The binder covers a surface where tryptophans, leucines and prolines lie among acidic side chains, with a loop presenting an asparagine for hydrogen bonding. This surface belongs to a DUF5071 domain-containing protein from Eubacteriales.

Target sequence: MEGSKMNNMQNIYEMLDWKNPSEIQVEGMRLAKEISDLSLLILPPAAPSVWECCAQILCEKTDLVLEPYLDRLLEWLQDLNWPGALLILDRLKIFSGKKLKTPFINCFTYASNLNNEEGLMWLDYLSELLDNEQLKAELSREIIEKLQDHYKNWGFWYDE

Starting minibinder, 64 residues in three helices: MSKKEEKLLKQQKKVAKKQGKMAKKLLKETGDLDLAIKALESFAEIAKPPAREFYENHIEELKK

Backbone model:
């Protein structure tokens, strides 16, 4: 089973590669929609070139199905340049605030404690989720203000 | 190109603009042009066309 399952997944990943013709990617996504272990679709190590198709599949799942994976989905927001990251961001902007609250706070706390440029960039991208009014309603004033102040000090998203 | 694809490309352009500003800040703070270009090249390597072009344009702007 392991060898056969990995061969099937490898074939699916090869179809999802953005360099393939669109019809090949569409067929790969049709096959991948039957995958029940969604961890196989989150930042798969095969190559970043498959991540956008994986994100498209994940965005079609319900909040209930995605809830166990929220920590991994928030990790995808470490760099909004990563393939699929903007799709995941948009999906999380409409996510149940009650379900997203604890994973979000954990992610915010972890990124805040990194004390490096990667953490600062991640916090900048997490602040985009303040557009999710359901989530914002669950967050303390302190967290919201820290994210807004982070933007002022880092300067990337509000310098339009 | 579909409406969804146009929206995604616009968002990707916005992200690339932010990374370009980061690279300009890095150049100003360090004086190291090669370092700033390398930062943008790392983003360009994982971006698919047409989004990759946004990073290539920012690299050219740094060289001015």
């Amino acid at each position: 089973m392991e060898g056969s399952k990995m061969n099937n997944m490898q074939n699916i990943y090869e179809m999802l590669d953005w360099k393939n013709p669109s019809e090949i990617q569409v067929e790969g996504m049709r096959l991948a929609k039957e995958i029940s272990d969604l961890s196989l679709l989150i930042l798969p190590p095969a190559a970043p070139s498959v991540w956008e198709c994986c994100a498209q599949i994940l965005c079609e799942k319900t909040d209930l199905v995605l809830e166990p994976y929220l920590d991994r989905l928030l990790e995808w927001l470490q760099d909004l340049n990563w393939p699929g990251a903007l799709l995941i961001l948009d999906r999380l902007k409409i996510f149940s605030g009650k379900k997203l609250k604890t994973p979000f706070i954990n992610c915010f706390t972890y990124a805040s404690n990194l004390n490096n440029e990667e953490g600062l960039m991640w916090l900048d991208y997490l602040s985009e989720l303040l557009d999710n009014e359901q989530l914002k309603a669950e967050l303390s004033r302190e967290i919201i203000e820290k994210l807004q102040d982070h933007y002022k000090n880092w300067g990337f998203w509000y310098d339009e | 190109m579909s409406k969804k694809e146009e929206k995604l490309l616009k968002q990707q352009k916005k992200v690339a603009k932010k990374q370009g500003k980061m690279a300009k800040k890095l150049l100003k703070e360090t004086g190291d042009l090669d370092l700033a270009i390398k930062a943008l090249e790392s983003f360009a390597e994982i971006a698919k066309p047409p989004a990759r072009e946004f990073y290539e344009n920012h690299i050219e702007e740094l060289k001015k």

All structures and binding changes here are computational predictions, not experimental observations. Each mutant is compared with its parent, the best design so far, which stays in place unless a mutant improves on it.

## Mutant 1: L8R/M22I

I read L8R/M22I as a predicted loss for binding. In the parent's first helix, Leu8 rests on target Leu86 and Met22 on target Phe156. The mutant cannot be placed reliably; adding a charge or a branched side chain may disturb these nonpolar contacts.

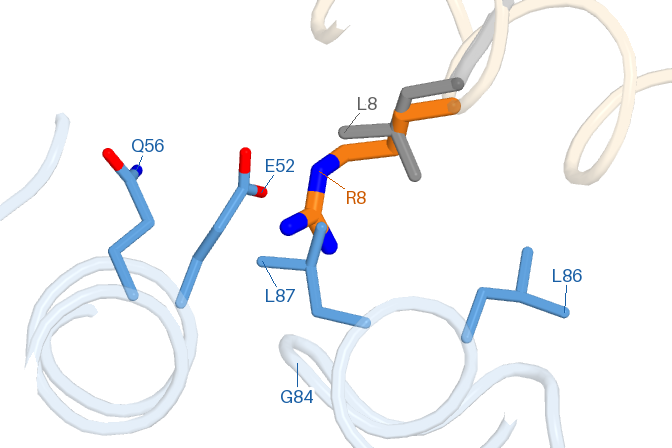
L8R overlaid on the parent's pose near target Glu52 and Leu86, with the old side chain gray, the new orange and target residues blue. Each close-up shows one of several predicted models, with close polar atoms joined by dashes; a bond that most other predictions lack is treated as absent in the text.

## Mutant 2: K18V/K21Y

Carrying K18V/K21Y, the binder is predicted to bind worse than the parent. In helix 1, Lys18 lies against target Phe156 and Trp157, hydrogen bonding to the latter's backbone, while Lys21 only grazes Phe156. The new pose is uncertain, but valine lacks lysine's reach and its side-chain donor.

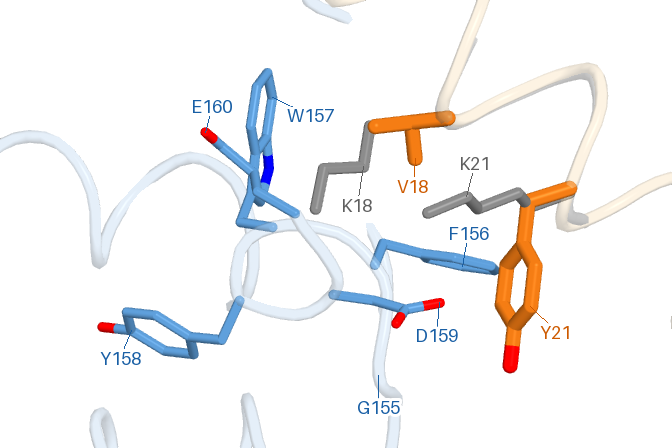
K18V/K21Y overlaid on the parent's pose near target Phe156, Trp157 and Tyr158.

## Mutant 3: Q11V/Q19I

Once Q11V/Q19I is made, the binder is expected to hold the target more loosely. In helix 1, Gln11 contacts target Leu86, and Gln19 skims target Asp79, Met121 and Tyr125. No dependable pose emerges. Both replacements are beta-branched, which may strain the helix.

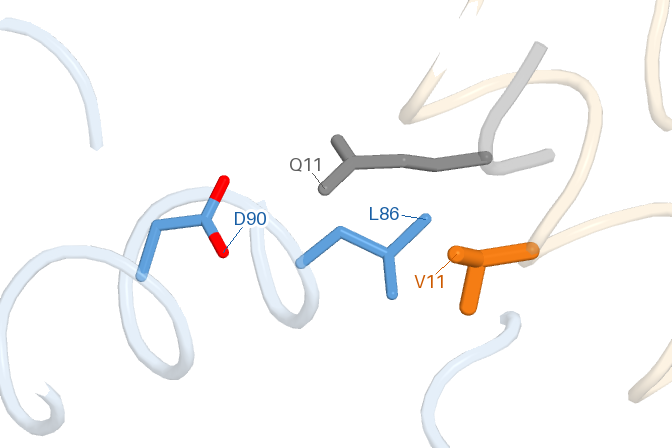
Q11V beside target Leu86 and Asp90.

## Mutant 4: I46V/K48Y

I46V/K48Y amounts to a computed loss for binding. The parent's Ile46, in helix 2, leans on target Trp82, while its loop residue Lys48 meets target Trp18 and pairs with Glu52. Valine offers less surface and tyrosine cannot form that salt bridge, though the mutant's placement is unresolved.

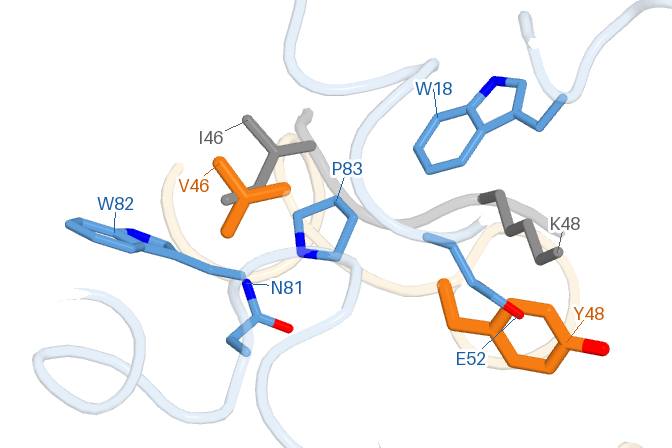
I46V/K48Y overlaid on the parent's pose near target Trp18, Glu52 and Trp82.

## Mutant 5: V15S/K18L

With V15S/K18L, predicted binding falls below the parent's. Val15, in helix 1, nestles against target Leu80, Asn81 and Trp157. Serine would thin that packing, and leucine cannot replace binder Lys18's hydrogen bond. Without a trustworthy pose, both explanations remain inferences.

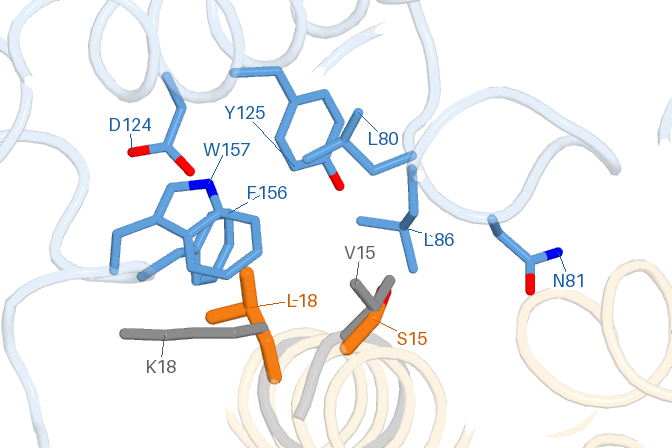
V15S/K18L overlaid on the parent's pose near target Leu80, Asn81 and Trp157.

## Mutant 6: K14E/Q19R

Once K14E/Q19R is introduced, the modelled grip loosens. Both helix 1 positions start with marginal contacts, Lys14 at target Trp157 and Gln19 around target Asp79. The new geometry is unclear: glutamate may be repelled by this acidic surface, or arginine may fit poorly.

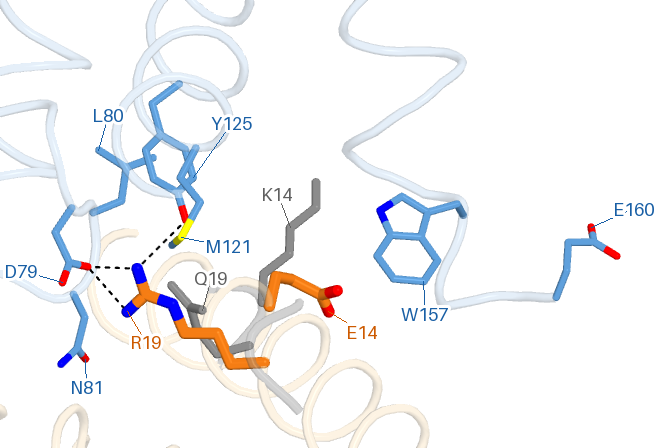
K14E/Q19R with target Asp79, Trp157 and Glu160.

## Mutant 7: Q11W

I take Q11W to be a predicted loss. Binder Gln11 sits against target Leu86, whereas the tryptophan mutant finds no convincing pose. Together with the earlier valine, this suggests that hydrophobicity alone does not satisfy the position.

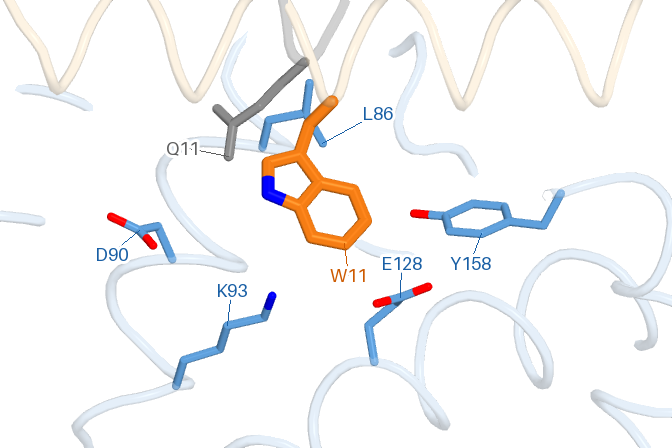
Q11W near target Leu86, Asp90 and Lys93.

## Mutant 8: Q19K/M22S

Carrying Q19K/M22S, the binder is predicted to bind far better than the parent. Binder Lys19 turns a glancing contact into a salt bridge with target Asp79, while Ser22 gives up methionine's contact with target Phe156. Elsewhere, binder Ile46 gains target Pro83, and binder Lys18 stops packing against target Trp157. The charge pair is the likeliest cause, although neither mutation is tested alone. This mutant becomes the parent.

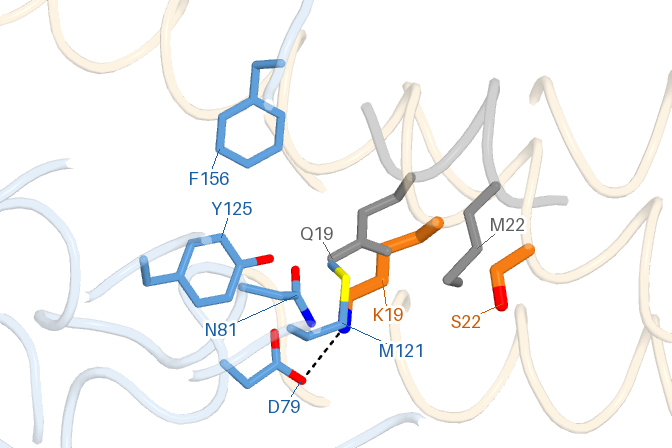
Q19K/M22S with target Asp79, Met121 and Phe156.

## Mutant 9: K7R

Once K7R is in place, computed binding is weaker. In helix 1, Lys7 hardly reaches target Asp90, whereas arginine forms a salt bridge with it. The contacts do not explain the loss.

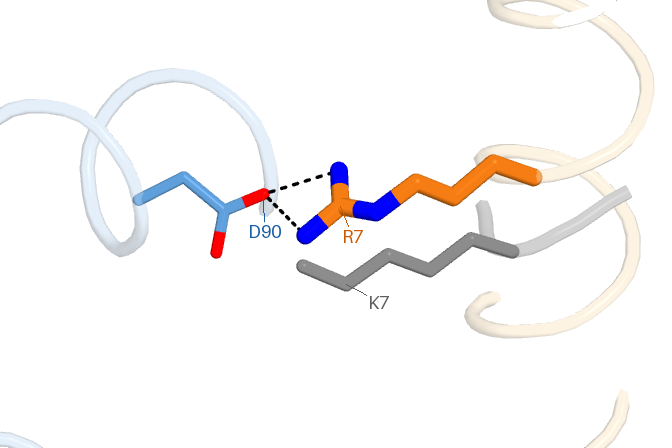
K7R beside target Asp90.

## Mutant 10: Y55S

Y55S registers as a large predicted loss for binding. Tyr55, in helix 3, both lies against target Asn81 and hydrogen bonds to it. Serine keeps a hydroxyl but is probably too short for either role, and the complex is no longer modelled with confidence.

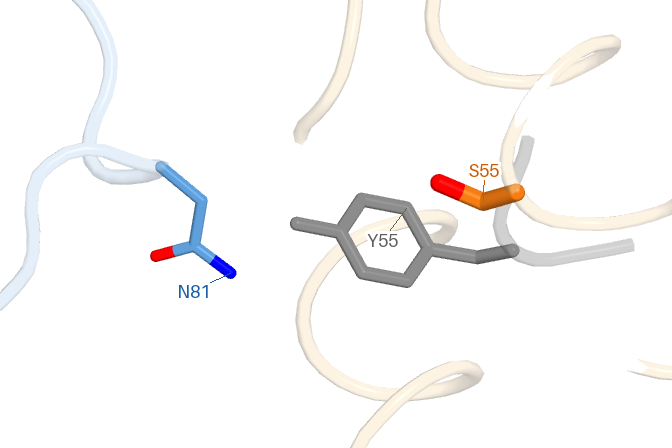
Y55S beside target Asn81.

## Mutant 11: S22M/F43Y

With S22M/F43Y, the binder is expected to bind better than the parent. Where Ser22 has no lasting contact, the restored methionine reaches target Met121 and Trp154. In helix 2, Tyr43 keeps phenylalanine's backbone hydrogen bond to target Asn81. Added nonpolar packing plausibly helps, but the tyrosine may contribute too. Both mutations are carried forward.

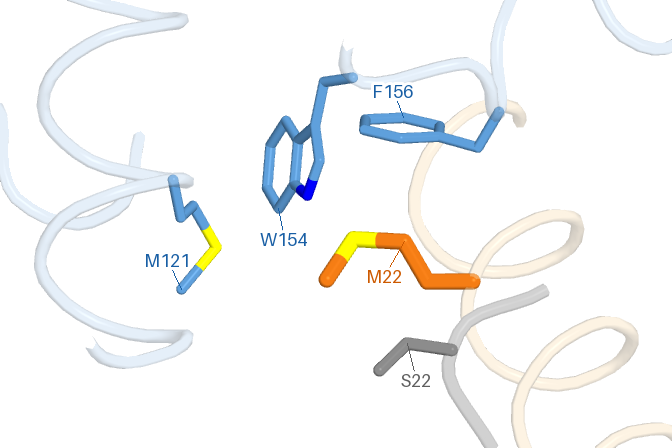
S22M with target Met121, Trp154 and Phe156.

## Mutant 12: L8K/Y55F

Once L8K/Y55F is made, the binder is predicted to hold on far more loosely. Binder position 8 trades packing against target Leu86 for a salt bridge with Glu52. Binder Phe55 still touches target Asn81 but lacks the hydrogen-bonding hydroxyl.

Other binder residues shift: Tyr43 loses its bond to target Asn81, Gln11 loses its bond to Asp90, Val15 moves from Leu86 to Tyr125, and Gln12 picks up Asn81 and Leu86. The new contacts apparently fail to compensate, and either mutation could be responsible.

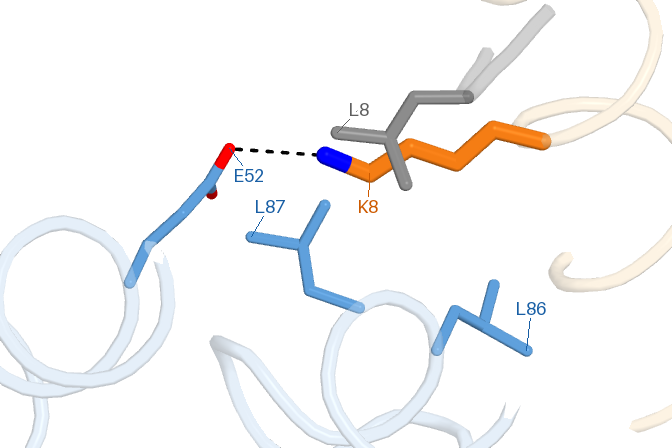
L8K with target Glu52, Leu86 and Leu87.

## Mutant 13: K18V/Y55N

I read K18V/Y55N as a large computed loss. Binder Lys18 on target Trp157 and binder Tyr55 on target Asn81 both give way to shorter residues, leaving no reliable pose. The Y55S result suggests that losing the tyrosine could suffice.

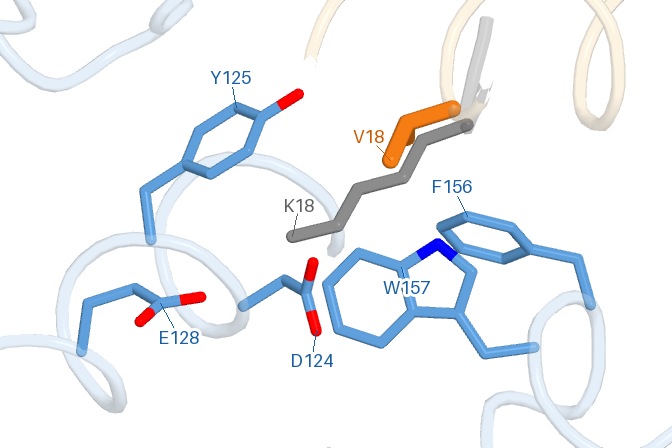
K18V overlaid on the parent's pose near target Asp124, Phe156 and Trp157.

## Mutant 14: P49M

Carrying P49M, the binder has weaker predicted binding than the parent. Pro49, in helix 3, rests on target Trp18. Methionine finds no stable partner, and binder Lys48 loses its packing against target Glu52. Proline's rigid ring may both fit the indole and steady the adjoining loop.

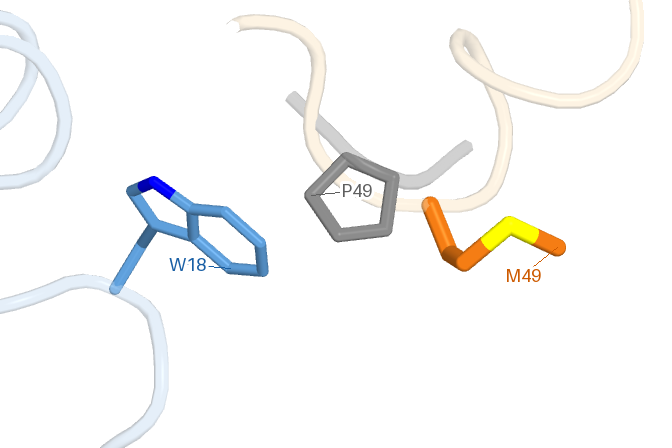
P49M beside target Trp18.

## Mutant 15: Q11K/A47G

Once Q11K/A47G is introduced, modelled binding weakens. Binder Gln11 touches target Leu86 and hydrogen bonds to Asp90; lysine makes a salt bridge with Asp90 but abandons the leucine. In the binder's loop, Ala47 brushes target Trp18 and Asn81, and glycine only Trp18. Lost packing or added flexibility may outweigh the charge pair.

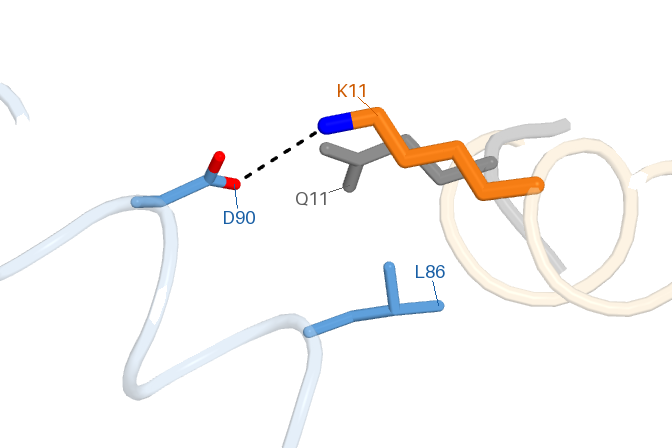
Q11K beside target Leu86 and Asp90.

## Mutant 16: K48T

K48T comes out as a predicted gain for binding. This binder loop position keeps target Trp18, surrenders its salt bridge with Glu52 and gains Pro83, which binder Ile46 releases. Compact threonine seems to suit these two rings better than lysine or the bulky tyrosine tried earlier. The mutation is kept.

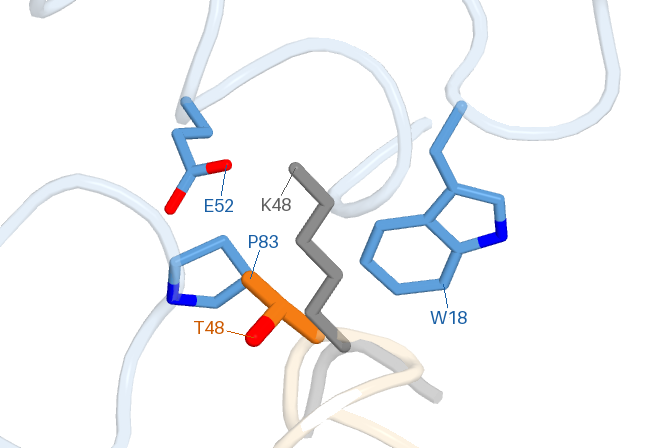
K48T with target Trp18, Glu52 and Pro83.

## What the predictions favor

The best design carries Q19K/F43Y/K48T relative to the start. Its interface is modelled confidently, and its predicted binding is far better than the starting design's.

Final sequence: MSKKEEKLLKQQKKVAKKKGKMAKKLLKETGDLDLAIKALESYAEIATPPAREFYENHIEELKK

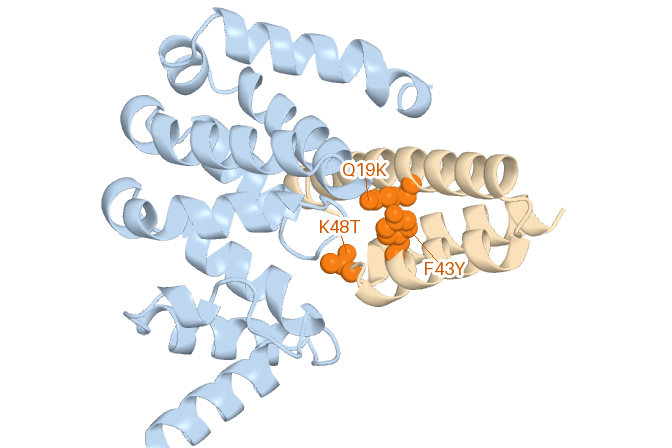
The final complex, with the target pale blue, the binder pale orange and side chains that differ from the start as orange spheres.

The predictions favor a binder that holds target Asn81 through the ring and hydroxyl of Tyr55 and a backbone hydrogen bond at position 43. Around these, binder Leu8 and Gln11 cover target Leu86, Val15 covers Leu80, and Ile46 covers Trp82. Compact binder residues Thr48 and Pro49 suit target Trp18, while flexible Met22 ends up against target Glu117 and Tyr158.

Positive charge is favored at particular sites: binder Lys19 pairs with target Asp79, Lys18 with Asp124, and Lys7 with Asp90. A new salt bridge is no guarantee, however, since binder Arg7, Lys8 and Lys11 each form one in mutants predicted to bind worse. The models disfavor trading nonpolar packing for charge at binder positions 8 and 11, replacing Pro49, and the combinations that shorten Lys18. Above all, they disfavor any mutant that gives up Tyr55.